# Fitting a nanobody to a transglutaminase-like protein

A surface that mixes charged side chains with aromatic and aliphatic ones poses a double problem. A binder has to cover the greasy parts while finding partners for the polar groups it cuts off from water. Here that surface spans helices and loops of a transglutaminase-like domain-containing protein from an unclassified Crossiella, and the sequence may represent just one domain.

Target sequence: MAKFVAEAGLAAYLGDDEVIDFRRPVVGSVVERLRESYGDGYARAAFEWVRDAVTHSMDAGDRRVNWRASDVVEAGTGLCYAKSHLLVALLRGNGIPAGLCYQRLADGAGGFVLHGLVGVWVAGEGRWARVDPRGNKPGVWTEYSLGEERVAYVVDEAAGEVDYPAVYVTGHPLVVGALKNSSDCVELCAGGLPGEL

Starting nanobody: QVQLQESGGGLVQAGGSLRLSCAASGSTDNILRMGWYRQAPGKEREFVAGIDRDDFTGYADSVKGRFTISRDNDTVYLQMNSLKPEDTAVYYCAALAWDEDDPLLTKWYWGQGTQVTVSS

Predicted starting complex, target first:
Amino acid sequence: MAKFVAEAGLAAYLGDDEVIDFRRPVVGSVVERLRESYGDGYARAAFEWVRDAVTHSMDAGDRRVNWRASDVVEAGTGLCYAKSHLLVALLRGNGIPAGLCYQRLADGAGGFVLHGLVGVWVAGEGRWARVDPRGNKPGVWTEYSLGEERVAYVVDEAAGEVDYPAVYVTGHPLVVGALKNSSDCVELCAGGLPGEL
Amino acid sequence: QVQLQESGGGLVQAGGSLRLSCAASGSTDNILRMGWYRQAPGKEREFVAGIDRDDFTGYADSVKGRFTISRDNDTVYLQMNSLKPEDTAVYYCAALAWDEDDPLLTKWYWGQGTQVTVSS
Repeated sequence: MAKFVAEAGLAAYLGDDEVIDFRRPVVGSVVERLRESYGDGYARAAFEWVRDAVTHSMDAGDRRVNWRASDVVEAGTGLCYAKSHLLVALLRGNGIPAGLCYQRLADGAGGFVLHGLVGVWVAGEGRWARVDPRGNKPGVWTEYSLGEERVAYVVDEAAGEVDYPAVYVTGHPLVVGALKNSSDCVELCAGGLPGEL
Repeated sequence: QVQLQESGGGLVQAGGSLRLSCAASGSTDNILRMGWYRQAPGKEREFVAGIDRDDFTGYADSVKGRFTISRDNDTVYLQMNSLKPEDTAVYYCAALAWDEDDPLLTKWYWGQGTQVTVSS
């Protein structure tokens, strides 16, 4: 069980920037459609839409490296980081404070890879919870759950894996920098991503 | 649109087994995943098991090792072994699919539910 640490006051987790660009019309349209269809069920619906309607780039065979929430909507694909950027954008677009979280996971070859996921503010309980919009693959099944976590990966501390406690206001500079500097997600995933924060 | 028809519920003694079936019809090519949810009296509906179109599966911790979800074309099965009184609930088949009214979005489709009662 991880204790989460915000890096700023809650108002910062409602803002937009170049990564979490929810003021772009293409993102705003998804927000409006989800709000109209689900009302109080919005956050779960947004999570499920990103998890299931946006295909992970590697699963889709899409080599593009998206990092803006708006680009993810337009492409319909993204790596775990970009899918997390989009979910944060959809949550903030409906007044729900949200930010970026990370895990360090063993890569099976003696090194590490980062996994990105989302921190959601649970206003009624005054706490952060994590949700993970990673689509399914062997051994990965996620659900929207603000109580007991149902995220893609449970860290194995004996293997050196880490749940980073920070909830970042935007994508971590090391992650966003790696995404911006790459034009091929297959090459990026083969060794171009940071292994730790 | 997607229609779901459940079958297989009933009364069983603790330790026994039941197999639930859910036949999907209609626009089944739109289905992204199917699964089972359950609702006991006075409780919220909770996830039990799911299977997606690539046959990847997931389970609630409370049923892992005892329940098995599987799929044959558009029919999904839930094999429930080592049943406990705590498993007593109405079990709903559910499908998450592209929304026929707004194909950029997804929508849940639900069956009518089938009662499972596990006696001590």

Every structure and binding verdict here comes from computation, not experiment. Each design makes one edit to the template, meaning the best design so far, and is compared with it. Numbering is sequential along each chain and follows no antibody scheme.

## 1. Position 56 in CDR2

The first design puts isoleucine in place of Phe56. The starting nanobody has no reliable modelled pose, so the phenylalanine's contacts are unknown.

The edit is predicted to be advantageous, and this design becomes the template. Ile56 rests against the target's loop residues Asn136, Lys137 and Pro138. A compact, branched side chain may fit this loop more easily than a broad ring.

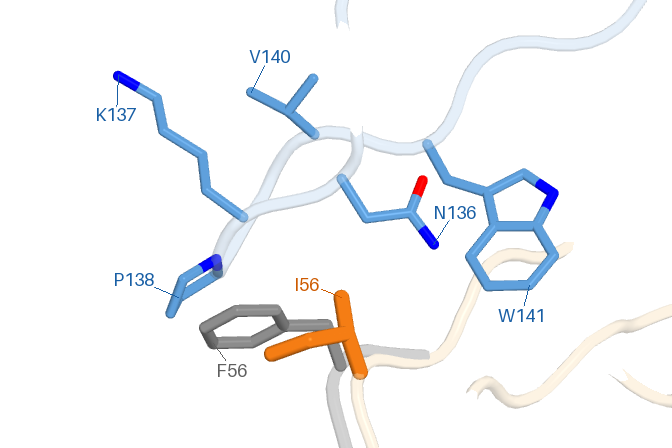
Isoleucine (orange) in place of Phe56 (gray), with target residues Asn136, Lys137, Pro138, Val140 and Trp141 in blue. The close-ups each come from a single predicted structure, whose polar contacts are dashed; some don't hold up in repeat predictions, and the text doesn't count them.

## 2. Position 52 in CDR2

Next comes asparagine in place of the binder's Asp52, which hydrogen-bonds to the target's Asn136.

This is predicted to be damaging, and the aspartate stays. The variant has no dependable pose. Asparagine keeps the shape but loses the charge and trades an acceptor for a donor, suggesting that the carboxylate itself matters.

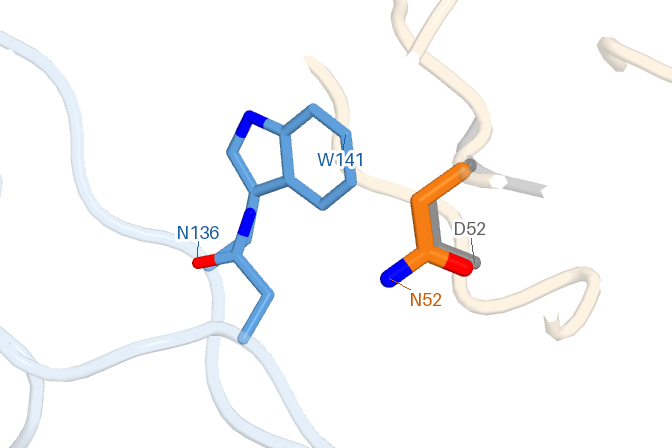
Asparagine in place of binder Asp52, near target Asn136 and Trp141.

## 3. Position 52 in CDR2

With arginine in place of Asp52, a long, positive side chain replaces the same partner of target Asn136.

The prediction is severely damaging, with no convincing placement on the target. Like asparagine, arginine lacks the carboxylate, and its bulk and reversed charge probably compound the loss.

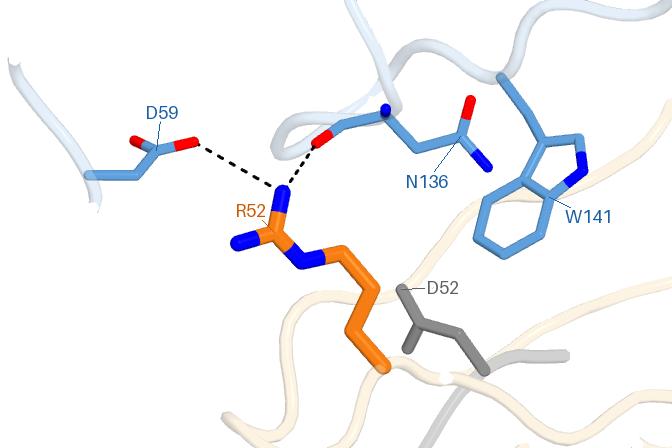
Arginine in place of binder Asp52, with target Asp59, Asn136 and Trp141.

## 4. Position 102 in CDR3

This design has glutamine in place of Asp102, which forms a salt bridge with the target's Arg33.

Predicted to be damaging, the edit is dropped. The pose becomes uncertain, plausibly because a neutral amide cannot replace the attraction between opposite charges.

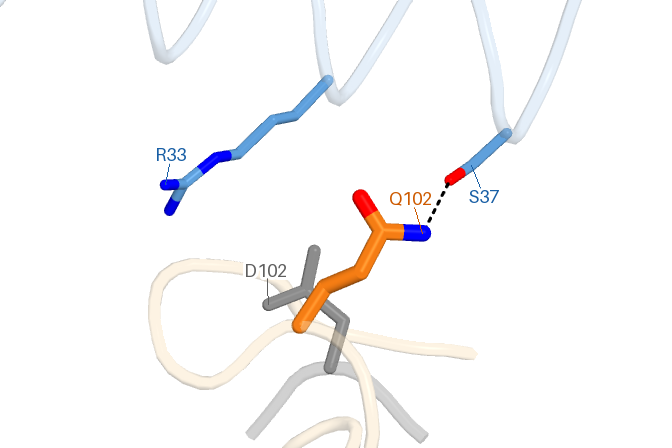
Glutamine in place of Asp102, beside target Arg33 and Ser37.

## 5. Position 50 in CDR2

Alanine in place of Gly50 adds a methyl group where the binder only grazes the target's Trp141.

The edit is predicted to be highly damaging, and no trustworthy pose emerges. Glycine may be what leaves room for the target's ring, or the binder's backbone may need its flexibility.

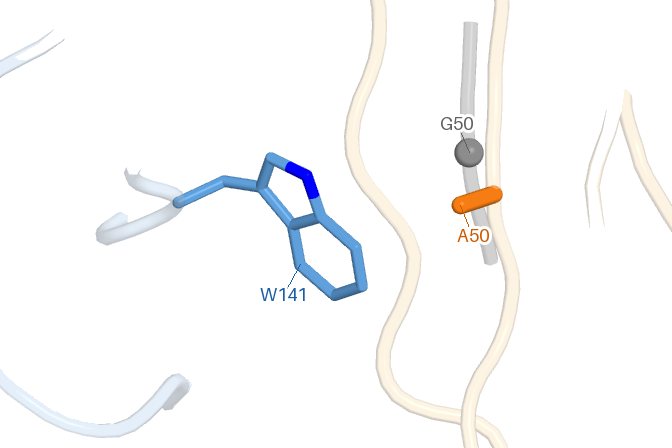
Alanine in place of Gly50, near target Trp141.

## 6. Position 56 in CDR2

Here the edit is arginine in place of Ile56, which lies against target Asn136, Lys137 and Pro138.

The predicted effect is very damaging, so isoleucine remains. The complex is no longer well defined. Both arginine and phenylalanine are larger than isoleucine, which points to a size limit, and a positive charge near Lys137 could add repulsion.

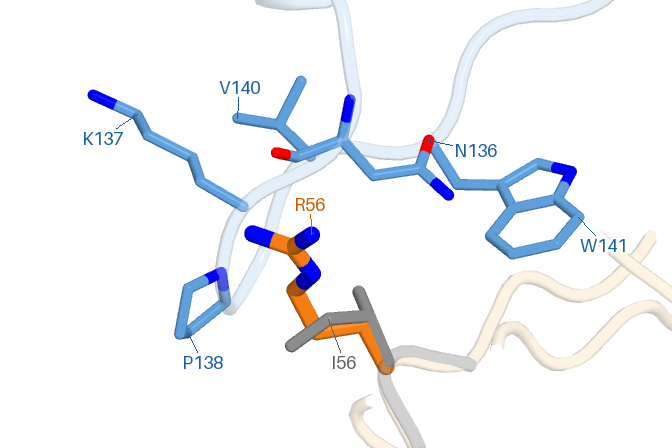
Arginine in place of Ile56, overlaid on the template's pose beside target Asn136, Lys137 and Pro138.

## 7. Position 57 in CDR2

Tryptophan in place of Thr57 enlarges a residue that makes only glancing contact with target Trp141.

This design is set aside, as the edit is predicted to be strongly damaging. Without a credible pose the cause is unclear, but the large ring may crowd the target loop or distort CDR2.

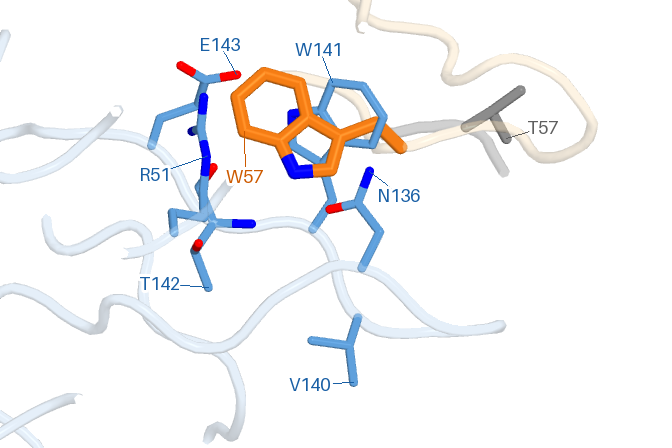
Tryptophan in place of Thr57, overlaid on the template's pose near target Asn136, Val140, Trp141 and Glu143.

## 8. Position 99 in CDR3

The edit is serine in place of Asp99, a residue with no persistent target contact.

It is predicted to be advantageous, and Ser99 joins Ile56 in the template. The serine has no lasting contact either, and the binder's Arg33 loses a salt bridge to target Glu143. The contacts do not explain the gain, which may reflect a change in CDR3's shape or overall charge.

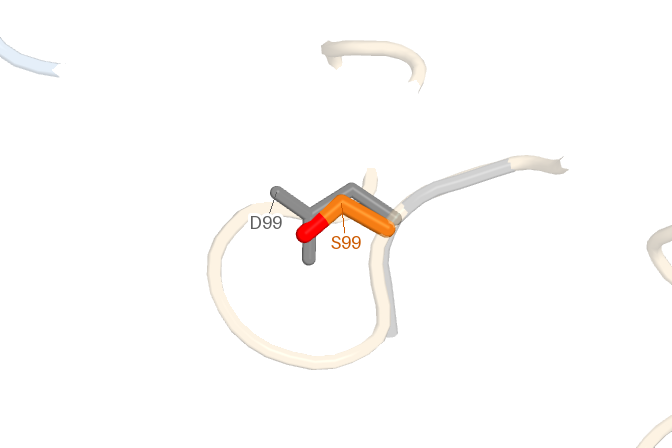
Serine in place of Asp99, with no target residue close enough to draw.

## 9. Position 58 in CDR2

Asparagine in place of Gly58 introduces a polar side chain where the binder brushes target Trp141.

The calculation marks this as severely damaging and yields no settled pose. A light contact need not mean spare room, and glycine may be what permits a close approach.

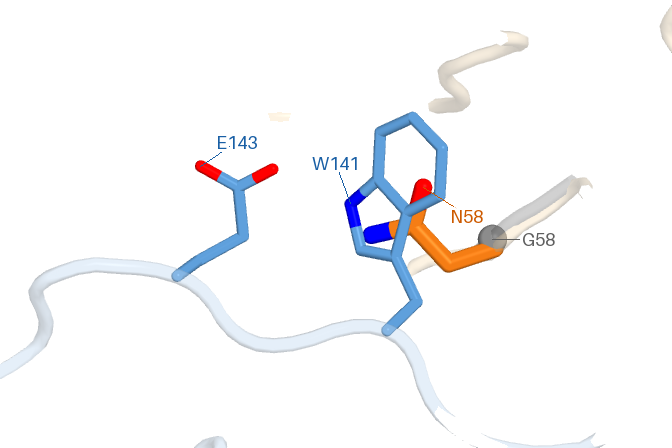
Asparagine in place of Gly58, overlaid on the template's pose near target Trp141 and Glu143.

## 10. Position 58 in CDR2

Lysine in place of Gly58 brings a flexible, charged side chain to that same light contact with target Trp141.

This too is predicted to be highly damaging, and the pose is again unresolved. Since a neutral and a charged replacement both fare badly, the likely problem is the loss of glycine's small size or backbone freedom.

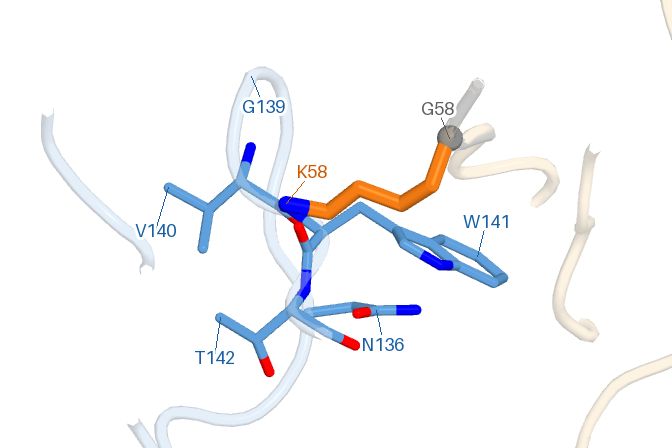
Lysine in place of Gly58, overlaid on the template's pose near target Asn136, Val140 and Trp141.

## 11. Position 108 in CDR3

This design carries lysine in place of Trp108, which leans on target Glu48 and hydrogen-bonds to it.

The edit is predicted to be advantageous and is carried forward. Lys108 still lies along Glu48 but now forms a salt bridge with it, which probably outweighs the like charge of nearby target Arg44.

Elsewhere, binder Tyr37 gains a hydrogen bond to target Glu143, binder Tyr59 a backbone hydrogen bond to target Arg150, and binder Leu96 a contact with Glu48. Ile56 loses touch with target Pro138. These wider shifts may also contribute.

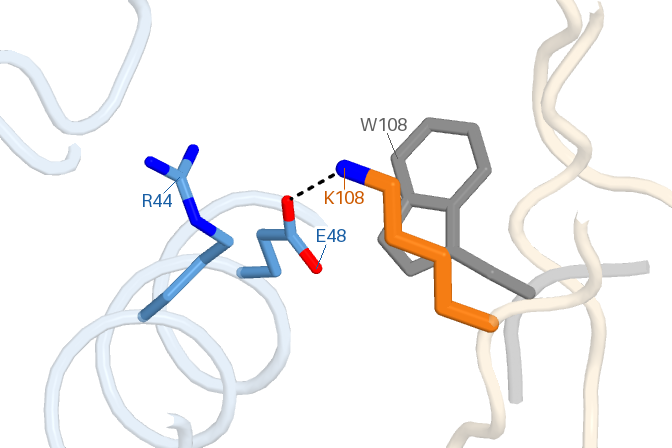
Lysine in place of Trp108, with target Arg44 and Glu48.

## 12. Position 104 in CDR3

Now comes tyrosine in place of Leu104, which makes a backbone hydrogen bond to target Trp49.

The prediction is advantageous, so Tyr104 enters the template. It keeps that bond and settles its ring against target Val30, Arg33 and Trp49. The broader side chain probably covers a helical patch that leucine leaves underused.

Binder Asp52 also gains contact with target Trp141, while binder Thr106 loses contact with Trp49, and binder Glu46 comes near the like-charged target Glu148.

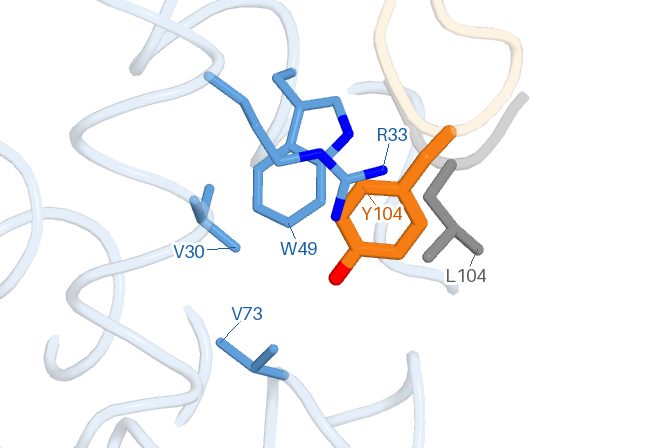
Tyrosine in place of Leu104, among target Val30, Arg33, Trp49 and Val73.

## 13. Position 108 in CDR3

Tryptophan in place of Lys108 restores the original residue, now with Tyr104 present. The outgoing lysine forms a salt bridge with target Glu48 and sits near target Arg44.

The reversal is predicted to be damaging, and lysine stays. Tryptophan recovers its packing and hydrogen bond with Glu48 but cannot pair charges. Binder Leu32 gains contact with target Asp52 as Leu96 loses it, binder Leu105 trades target Trp49 for Tyr38, and binder Glu46 is no longer close to target Glu148. Lysine's advantage in both backgrounds suggests that the salt bridge matters.

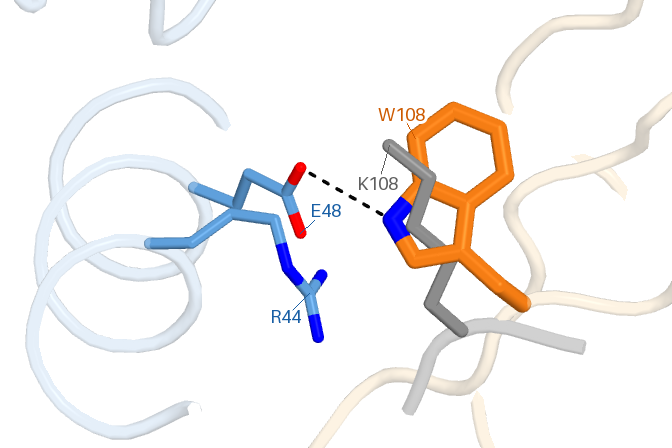
Tryptophan in place of Lys108, with target Arg44 and Glu48.

## 14. Position 102 in CDR3

Tryptophan in place of Asp102 puts an aromatic ring at the site of the salt bridge to target Arg33.

The edit is predicted to be very damaging and leaves the pose in doubt. Aromatic rings can stack on arginine, but this result and the glutamine result both suggest a need for negative charge, with bulk a possible further penalty.

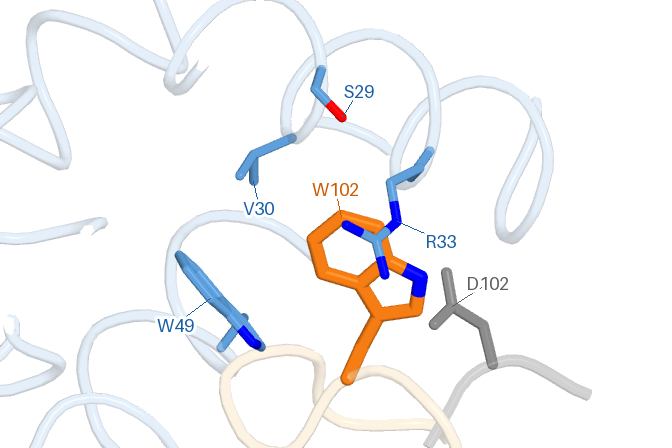
Tryptophan in place of Asp102, overlaid on the template's pose near target Val30, Arg33 and Trp49.

## 15. Position 50 in CDR2

This design has asparagine in place of Gly50, which skims target Trp141.

The predicted outcome is strongly damaging, with no reliable arrangement of the complex. Taken with the alanine result, it suggests that this position has little room for any side chain.

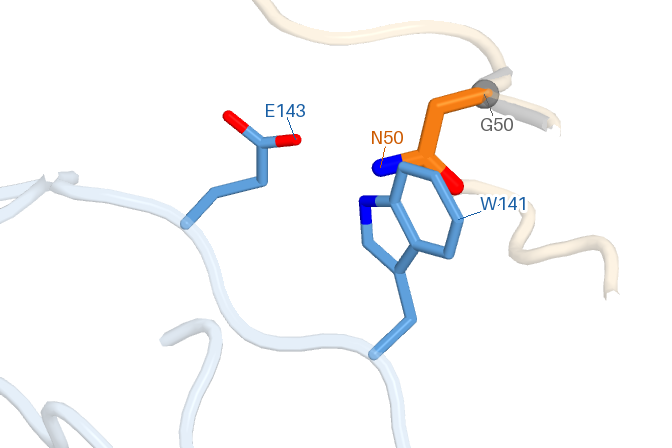
Asparagine in place of Gly50, overlaid on the template's pose near target Trp141 and Glu143.

## What this target wants from a binder

The best design overall is design 12, combining Ile56, Ser99, Tyr104 and Lys108. Its predicted binding is far better than that of the starting nanobody, and its interface is modelled with confidence.

Final nanobody: QVQLQESGGGLVQAGGSLRLSCAASGSTDNILRMGWYRQAPGKEREFVAGIDRDDITGYADSVKGRFTISRDNDTVYLQMNSLKPEDTAVYYCAALAWSEDDPYLTKKYWGQGTQVTVSS

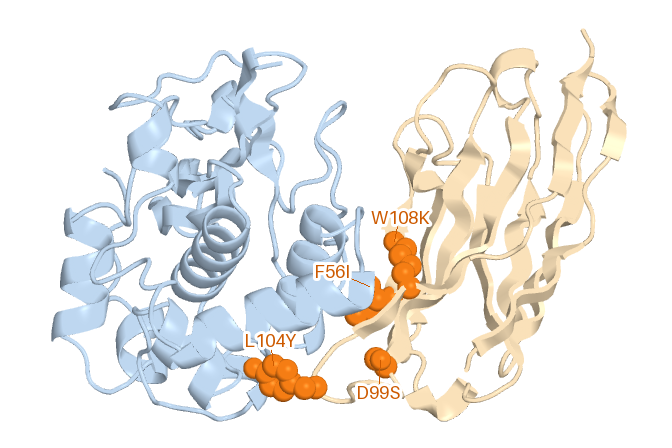
The final complex, with the target in pale blue, the binder in pale orange and the side chains that differ from the start as orange spheres.

On the target's helices, the predictions favor complementary charges beside a broad aromatic contact. Binder Asp102 pairs with target Arg33, binder Lys108 pairs with target Glu48, and binder Tyr104 covers target Val30, Arg33 and Trp49. Along the target's loop, they favor compact CDR2 residues: a carboxylate at position 52 for Asn136, isoleucine at 56 against Asn136 and Lys137, and glycines at 50 and 58 near Trp141. Serine is preferred to aspartate at 99, for reasons the contacts leave open.

Other binder residues support the modelled interface but are untested by edits. Arg33 forms a salt bridge with target Asp52, and framework Tyr37 and Phe47 meet target Glu143. Leu96, Trp98 and Leu105 add nonpolar contact with the helices, while Thr106 and Lys107 make backbone hydrogen bonds to target Tyr38.

The predictions argue against removing the negative charge at binder positions 52 and 102, adding side chains at 50 and 58, or placing bulky residues at 56 and 57.